Single-residue edits to a nanobody designed against a Streptococcus suis regulatory protein

The target was a regulatory protein from Streptococcus suis, possibly a single domain of it: MNHLIVREHNSLFKIMFQDIFYISTDQENPRILNIITSDHVYRKYGSLKDIEIEAFLTFTRCHRKFLVNLEKVLSIDKQNRKLIFKNKNIRSIECSRRNFKKVEQIWDSI

The starting nanobody, numbered sequentially rather than by an antibody scheme, was: QVQLVESGGGLAKPGGSLRLSCVATGTDFSISLKGWYRQAPGKDRELVAEILDSDSTRYADSVKGRFTISRDDAKNAVYLQMSDLKSEDTAVYYCNIRTRKPGSRTPEEDNYWGQGTRVTVSS

A model of the two together, with the target as the first chain:
């Protein structure tokens, strides 16, 4: 599997994993996921846990609320544990203290 | 050469418990999906439980609440605690480890299987 299917406005969208910067839980409804791409933020029902397992080749858990595609990360701010993306329009995300060492190791090796 | 060594199978009575262990040698895992599958006579191999290095887990509906998967990175091990065993849990249990290849630009995995350990639940 290399994509997600999202339904919006009577349309189906095929979102390739390689086009996703990160996936987050929605702040108001944790059963809704926000899927961040360069052009649009898609929303679908789901859990980060299920996507993390299904797509473990592409996404890495960096925070309780975030799955990140580390191929999209330009730099890591070690002082603030932030992941800065190759696209300036994509807001940086925080990596939790628990996950930070693993995320750095993976990012350095890819 | 990667080897997965399973242990802990055997005979149990209904309502009993067993703890399966799988220790991997021959490689280090940085990102892995570790799991247990089972195959009963005359049936297809089915997922029992799996765990990521983030501790995210998934269980088959038939074992949810009775079985617990866990891992110990220092020992390069994955475990299956089986409680409230039933006759339908009788099967050969296989350890499975899938890893993300390091340094690969495209998503690729290595996939490893153990030889299996037999679990028999009978009165």
């Amino acid at each position: 599997m290399n994509h997600l299917i999202v339904r919006e406005h009577n349309s189906l969208f095929k979102i390739m994993f390689q086009d996703i910067f990160y996936i987050s839980t929605d702040q108001e409804n944790p059963r809704i996921l926000n899927i961040i791409t360069s052009d649009h933020v898609y929303r679908k029902y789901g859990s980060l846990k299920d996507i993390e397992i299904e797509a473990f080749l592409t996404f890495t858990r960096c925070h309780r609320k975030f799955l990140v595609n580390l191929e999209k990360v330009l730099s890591i701010d070690k002082q603030n544990r932030k992941l800065i993306f190759k696209n300036k329009n994509i807001r940086s995300i925080e990596c939790s203290r628990r996950n930070f060492k693993k995320v750095e190791q993976i990012w350095d090796s890819i | 050469q990667v080897q997965l060594v399973e242990s802990g199978g055997g005979l149990a009575k209904p309502g009993g418990s067993l703890r399966l262990s799988c220790v991997a040698t021959g490689t280090d895992f940085s990102i892995s999906l570790k799991g247990w599958y089972r195959q009963a006579p005359g049936k297809d191999r089915e997922l029992v439980a799996e765990i990521l290095d983030s501790d995210s887990t998934r269980y088959a509906d038939s074992v949810k609440g009775r079985f617990t998967i866990s891992r110990d990175d220092a020992k390069n091990a994955v475990y299956l605690q089986m409680s409230d065993l039933k006759s339908e849990d009788t099967a050969v249990y296989y350890c499975n480890i899938r890893t993300r290849k390091p340094g690969s630009r495209t998503p690729e995995e290595d996939n490893y299987w153990g030889q299996g350990t037999r679990v028999t639940v009978s009165s």

All structures and changes in binding were computed predictions, not measurements.

The first mutant changed binder serine 54 to tyrosine in CDR2, where the serine had formed a hydrogen bond with target Glu52. The edit was predicted to be inconsequential, and the starting design remained the parent sequence. Tyr54 lost that bond and only grazed target Arg98. Binder Asp28 gained a hydrogen bond to target Gln105, while binder Asp53 approached the like-charged Glu52 and binder Ser56 left target Lys49. These changes may have offset one another.

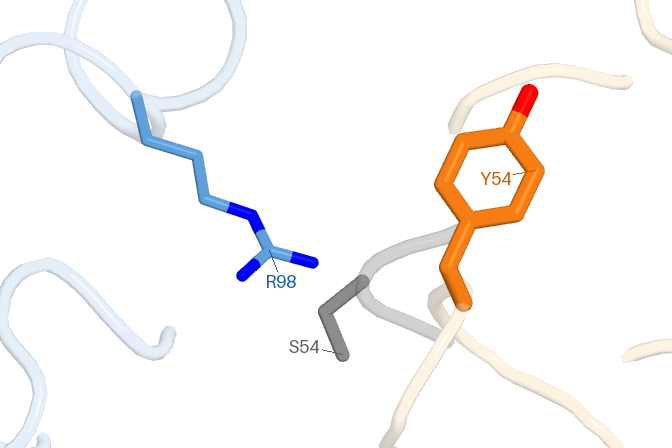
Serine 54 to tyrosine, with the old binder laid onto the new pose, the old side chain in gray, the new one in orange and target Arg98 in blue. Each close-up shows one of several predicted models, with close polar atoms joined by dashes; only those that persist from model to model count as bonds in the text.

In CDR3, binder arginine 98, which lay against target Phe56, was changed to methionine. This edit sharply lowered predicted binding. The mutant could not be placed reliably on the target, so no contacts were available to explain the loss.

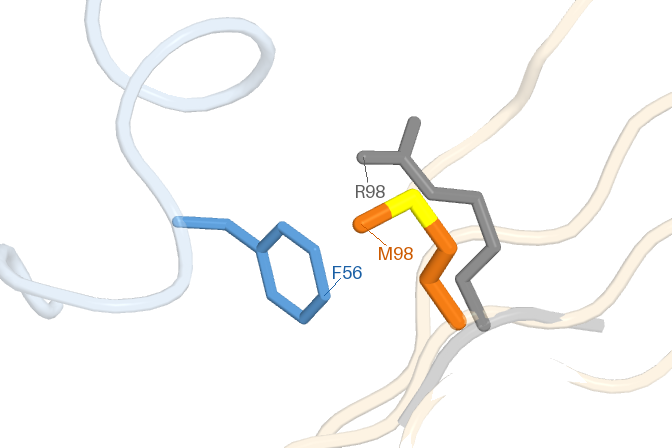
Binder arginine 98 to methionine, shown with target Phe56.

The next mutant changed binder glutamate 109 to phenylalanine, at a CDR3 position touching target Leu57. It ranked far below the parent sequence in predicted binding. Phe109 still touched Leu57, and the contacts did not account for the decline.

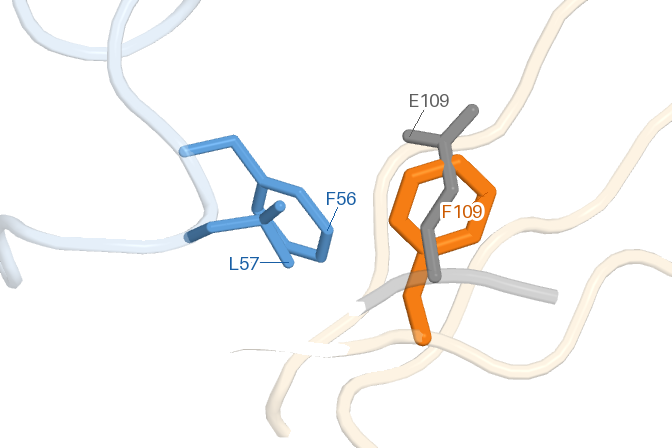
Glutamate 109 to phenylalanine, shown with target Phe56 and Leu57.

Binder serine 54, the hydrogen-bond partner of target Glu52, was then changed to arginine. Computed binding came out about equal to that of the parent sequence. Arg54 sat near the like charge of target Arg98, and the surrounding contacts shifted as they had with tyrosine. The new bond from binder Asp28 to target Gln105 may again have compensated.

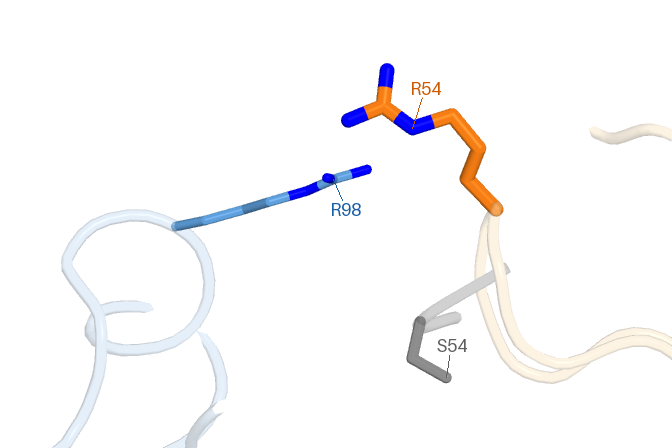
Serine 54 to arginine, shown with target Arg98 and the old binder laid onto the new pose.

Another CDR2 edit changed binder serine 56 to threonine. The serine had contacted target Lys49 and Ile53 and hydrogen-bonded to target Glu52. The edit was predicted to be beneficial, and this mutant became the parent sequence. Thr56 kept those interactions and also fitted against Glu52. Farther away, binder Arg100 gained a salt bridge with target Glu71 and contact with target Ile110, while losing a hydrogen bond to the backbone of target Phe56. Threonine retained the hydroxyl and added a methyl group, which probably improved the fit against the target helix, although the changes at Arg100 may also have contributed.

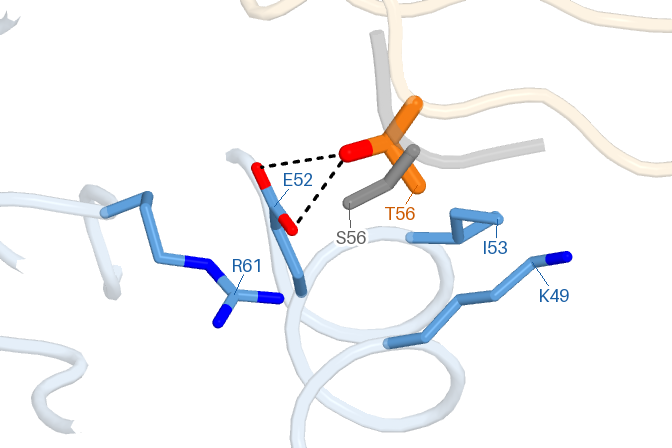
Serine 56 to threonine, shown with target Lys49, Glu52, Ile53 and Arg61.

On this background, binder aspartate 53 in CDR2 was changed to histidine. The aspartate had rested against target Lys102 and made a backbone hydrogen bond to it. Modelled binding held steady, and the edit was not retained. His53 only brushed target Lys102 and Ile106, suggesting that the closer contact made by aspartate was dispensable.

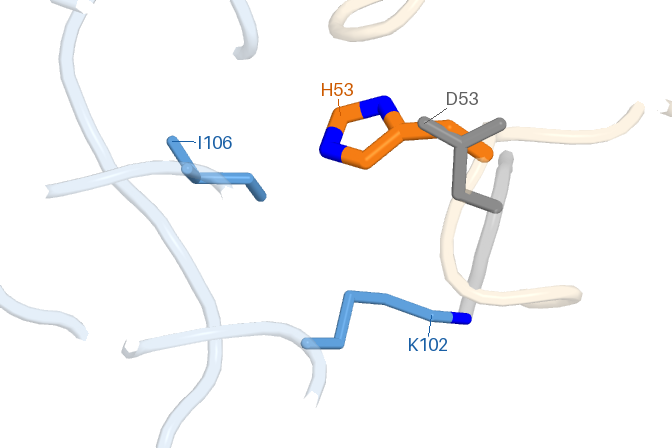
Aspartate 53 to histidine, shown with target Lys102 and Ile106.

Binder arginine 98, still lying against target Phe56, was next changed to valine. The mutant was expected to bind far less well than the parent sequence. Val98 kept contact with Phe56, and binder Arg58 gained a salt bridge with target Asp50. However, binder Arg100 parted from target Ile110, as did binder Glu109 from target Leu57. Together with the methionine result, this suggested that arginine helped to organize CDR3 in a way that neither hydrophobic replacement could.

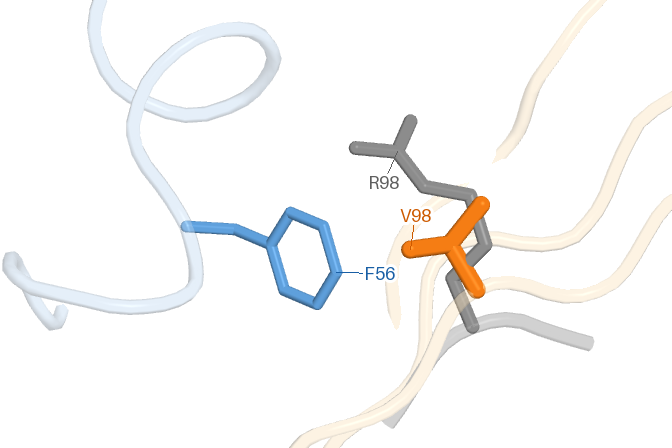
Binder arginine 98 to valine, shown with target Phe56.

Also in CDR3, binder arginine 100 was changed to leucine. On the target, the arginine had hydrogen-bonded to the backbone of Leu57, formed a salt bridge with Glu71 and touched Ile110. Predicted binding came out much weaker than for the parent sequence. Leu100 made only nonpolar contact with Leu57. The loss probably reflected a shorter side chain with neither a charge nor a hydrogen-bond donor.

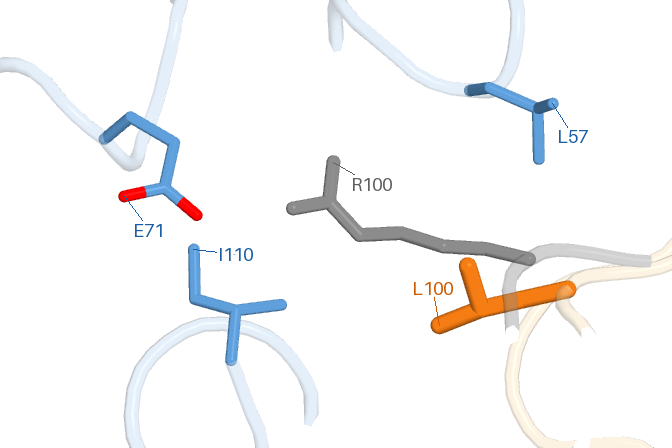
Arginine 100 to leucine, shown with target Leu57, Glu71 and Ile110.

In CDR1, binder isoleucine 31, which contacted target Phe56 and Ile106, was changed to phenylalanine. The edit was predicted to be detrimental. Phe31 kept contact with Ile106 but not Phe56, and binder Arg100 no longer touched target Ile110. The larger, flat ring may have fitted this hydrophobic patch less well than the branched chain of isoleucine.

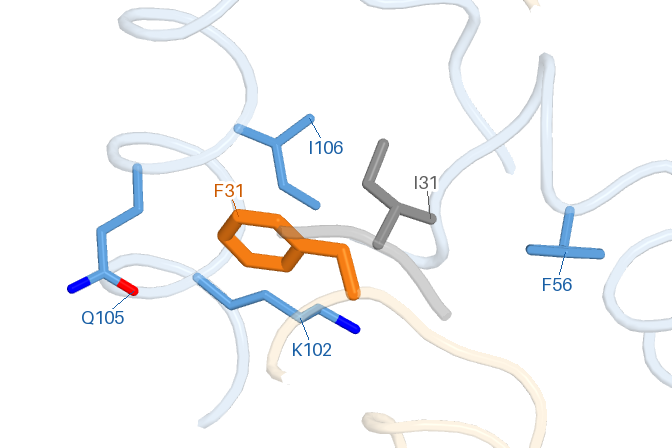
Isoleucine 31 to phenylalanine, shown with target Phe56, Lys102, Gln105 and Ile106.

Binder aspartate 53, with its contact and backbone hydrogen bond to target Lys102, was then changed to tyrosine. Here computed binding stayed about level, and the parent sequence was kept. Tyr53 hydrogen-bonded to target Thr60 and lay against target Lys102 and Ile106. The site apparently had room for a ring, but the new interactions may only have replaced what aspartate had provided.

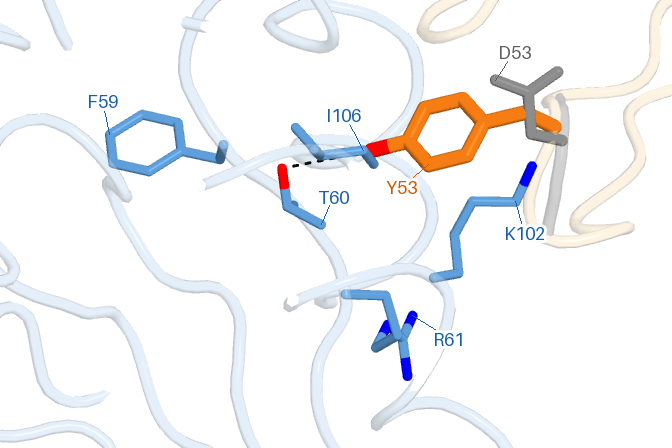
Aspartate 53 to tyrosine, shown with target Phe59, Thr60, Arg61, Lys102 and Ile106.

The next edit changed binder serine 104 to isoleucine, at a CDR3 position with no persistent contact with the target. The mutant ranked below the parent sequence in predicted binding. Ile104 made no lasting contact either, so the interface offered no direct explanation. An effect on the shape of the loop was one possibility.

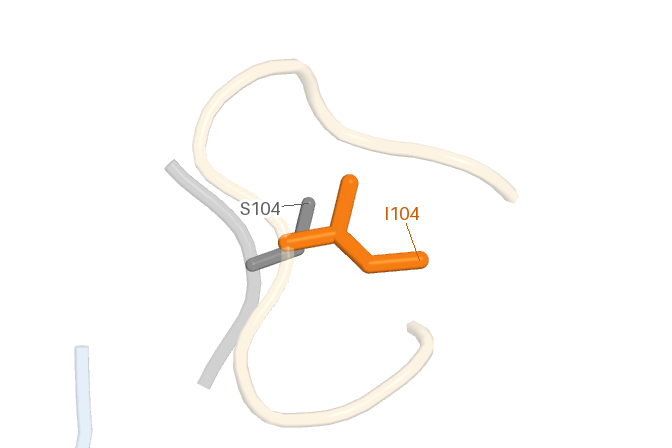
Serine 104 to isoleucine, with no target residue near enough to be drawn.

Binder serine 32, a CDR1 residue in marginal contact with target Phe56, was changed to arginine. Modelled binding came out far weaker than for the parent sequence. Arg32 hydrogen-bonded to the backbone of Phe56 and pressed against both that residue and target Ile106, while binder Ile31 lost contact with both. Elsewhere, binder Ser54 gained interactions with target Arg61 and Arg98, and binder Glu109 reached Phe56. The long side chain probably displaced Ile31 from its hydrophobic patch, at a cost that the added contacts did not repay.

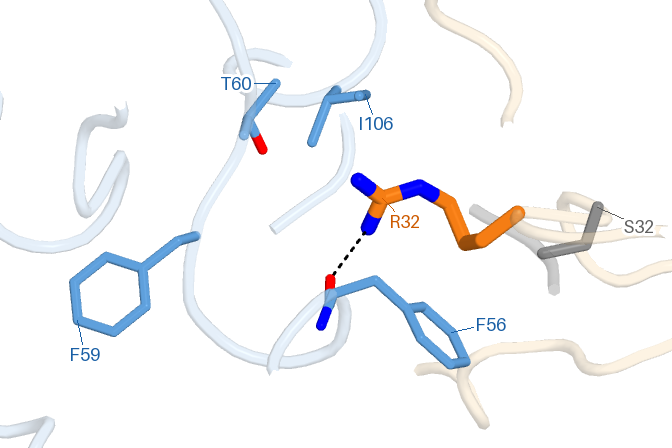
Serine 32 to arginine, shown with target Phe56, Phe59, Thr60 and Ile106.

A further mutant changed binder aspartate 53 to isoleucine, again at the contact with target Lys102. The edit was predicted to be strongly detrimental. The isoleucine preserved the interactions with Lys102 and reached target Ile106, and binder Ser54 and Arg100 also gained contacts. However, binder Ile31 and Leu52 both left target Phe56, and binder Thr56 left target Ile53. Because histidine and tyrosine had been tolerated, neither size nor loss of charge was a likely cause. Branching next to the backbone may instead have distorted CDR2 and disturbed the neighboring hydrophobic contacts.

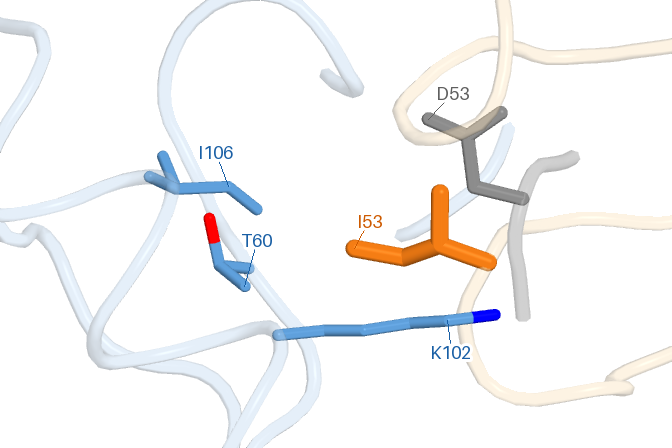
Binder aspartate 53 to isoleucine, shown with target Thr60, Lys102 and Ile106.

Binder arginine 100, which engaged target Glu71, Ile110 and the Leu57 backbone, was then changed to tyrosine. This edit greatly lowered predicted binding. Tyr100 gave up the arginine's interactions and settled against target Phe56 and Leu57. Binder Pro107 lost contact with Leu57, although binder Arg58 gained a salt bridge with target Asp50. As with leucine, nonpolar contact appeared to be a poor substitute for the charge pairing and hydrogen bonding of arginine.

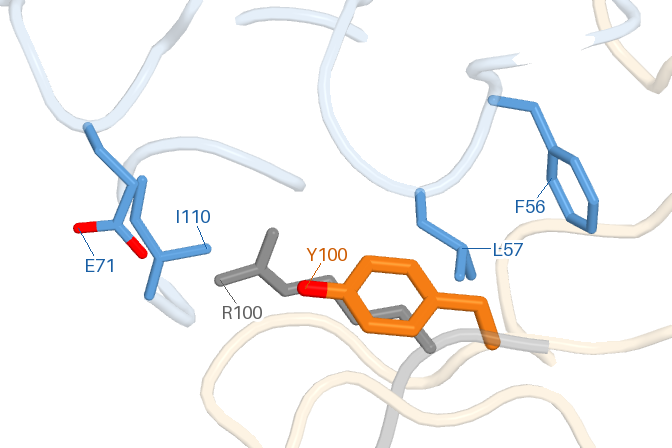
Arginine 100 to tyrosine, shown with target Phe56, Leu57, Glu71 and Ile110.

In CDR1, binder serine 30, which only skimmed target Ile106 and Ser109, was changed to valine. The mutant ranked above the parent sequence in predicted binding and replaced it. Val30 nestled against target Gln105, Ile106 and Ser109 and made a backbone hydrogen bond to target Lys102. Its methyl groups probably covered a stretch of helix surface that the smaller, polar serine had left loosely filled.

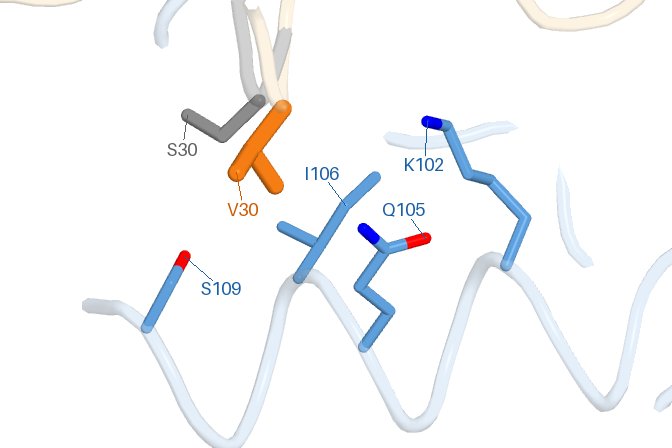
Serine 30 to valine, shown with target Lys102, Gln105, Ile106 and Ser109.

With Val30 in place, binder aspartate 53, still touching target Lys102, was again changed to histidine. Computed binding came out about equal to that of the parent sequence, and the edit was not carried forward. His53 contacted target Lys102 and Ile106 and hydrogen-bonded to the backbone of target Arg61. Binder Asp28 gained a hydrogen bond to target Ser109, and binder Ser54 reached Arg61. Meanwhile, binder Val30 traded its hydrogen bond to Lys102 for simple contact, and binder Ile31 left target Phe56. The gains and losses appeared to cancel.

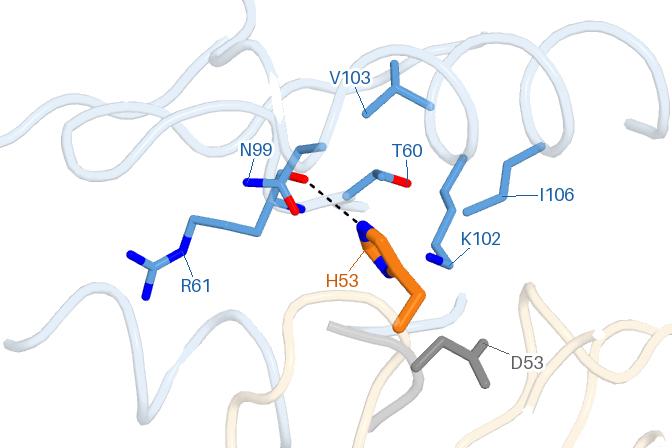
Aspartate 53 to histidine, shown with target Thr60, Arg61, Asn99, Lys102, Val103 and Ile106.

The best design combined serine 56 to threonine with serine 30 to valine and was predicted to bind far better than the starting nanobody, with a confidently modelled interface. Its sequence was: QVQLVESGGGLAKPGGSLRLSCVATGTDFVISLKGWYRQAPGKDRELVAEILDSDTTRYADSVKGRFTISRDDAKNAVYLQMSDLKSEDTAVYYCNIRTRKPGSRTPEEDNYWGQGTRVTVSS

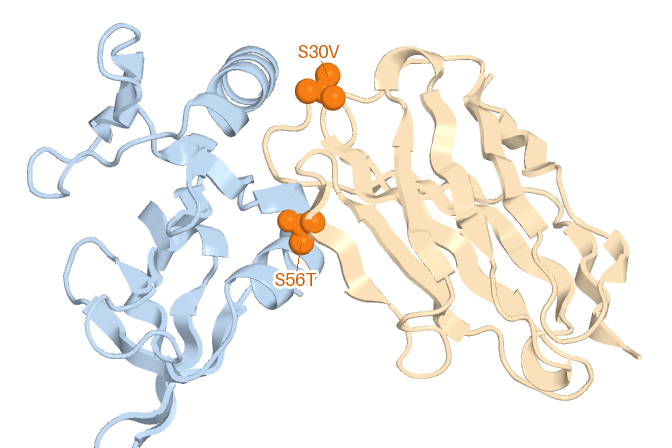
The final complex, with the target in pale blue, the binder in pale orange and the side chains that differed from the start as orange spheres.

Overall, the predictions favored a binder that covered the hydrophobic target residues Ile53, Phe56, Leu57 and Ile106 and supplied polar partners around them. In the best design, binder Ile31, Leu33, Leu52 and Arg98 gathered on target Phe56, and binder Pro107 and Glu109 lay against target Leu57. Salt bridges joined binder Asp55, Arg58 and Arg100 to target Arg98, Glu54 and Glu71, respectively. The favored edits were modest enlargements of serines already at the interface, giving a small hydrophobic side chain at binder position 30 and a branched one that kept its hydroxyl at position 56.

Among the side chains tried, the predictions also favored keeping arginine at binder positions 98 and 100, isoleucine at 31, glutamate at 109 and serine at 32 and 104. Position 53 accepted histidine or tyrosine, and position 54 tyrosine or arginine, without predicted benefit. The predictions argued against hydrophobic or aromatic replacements at the tested CDR3 positions, added bulk at 31 or 32, and isoleucine at 53. New contacts appeared to be worth little when they came at the expense of the existing hydrophobic fit.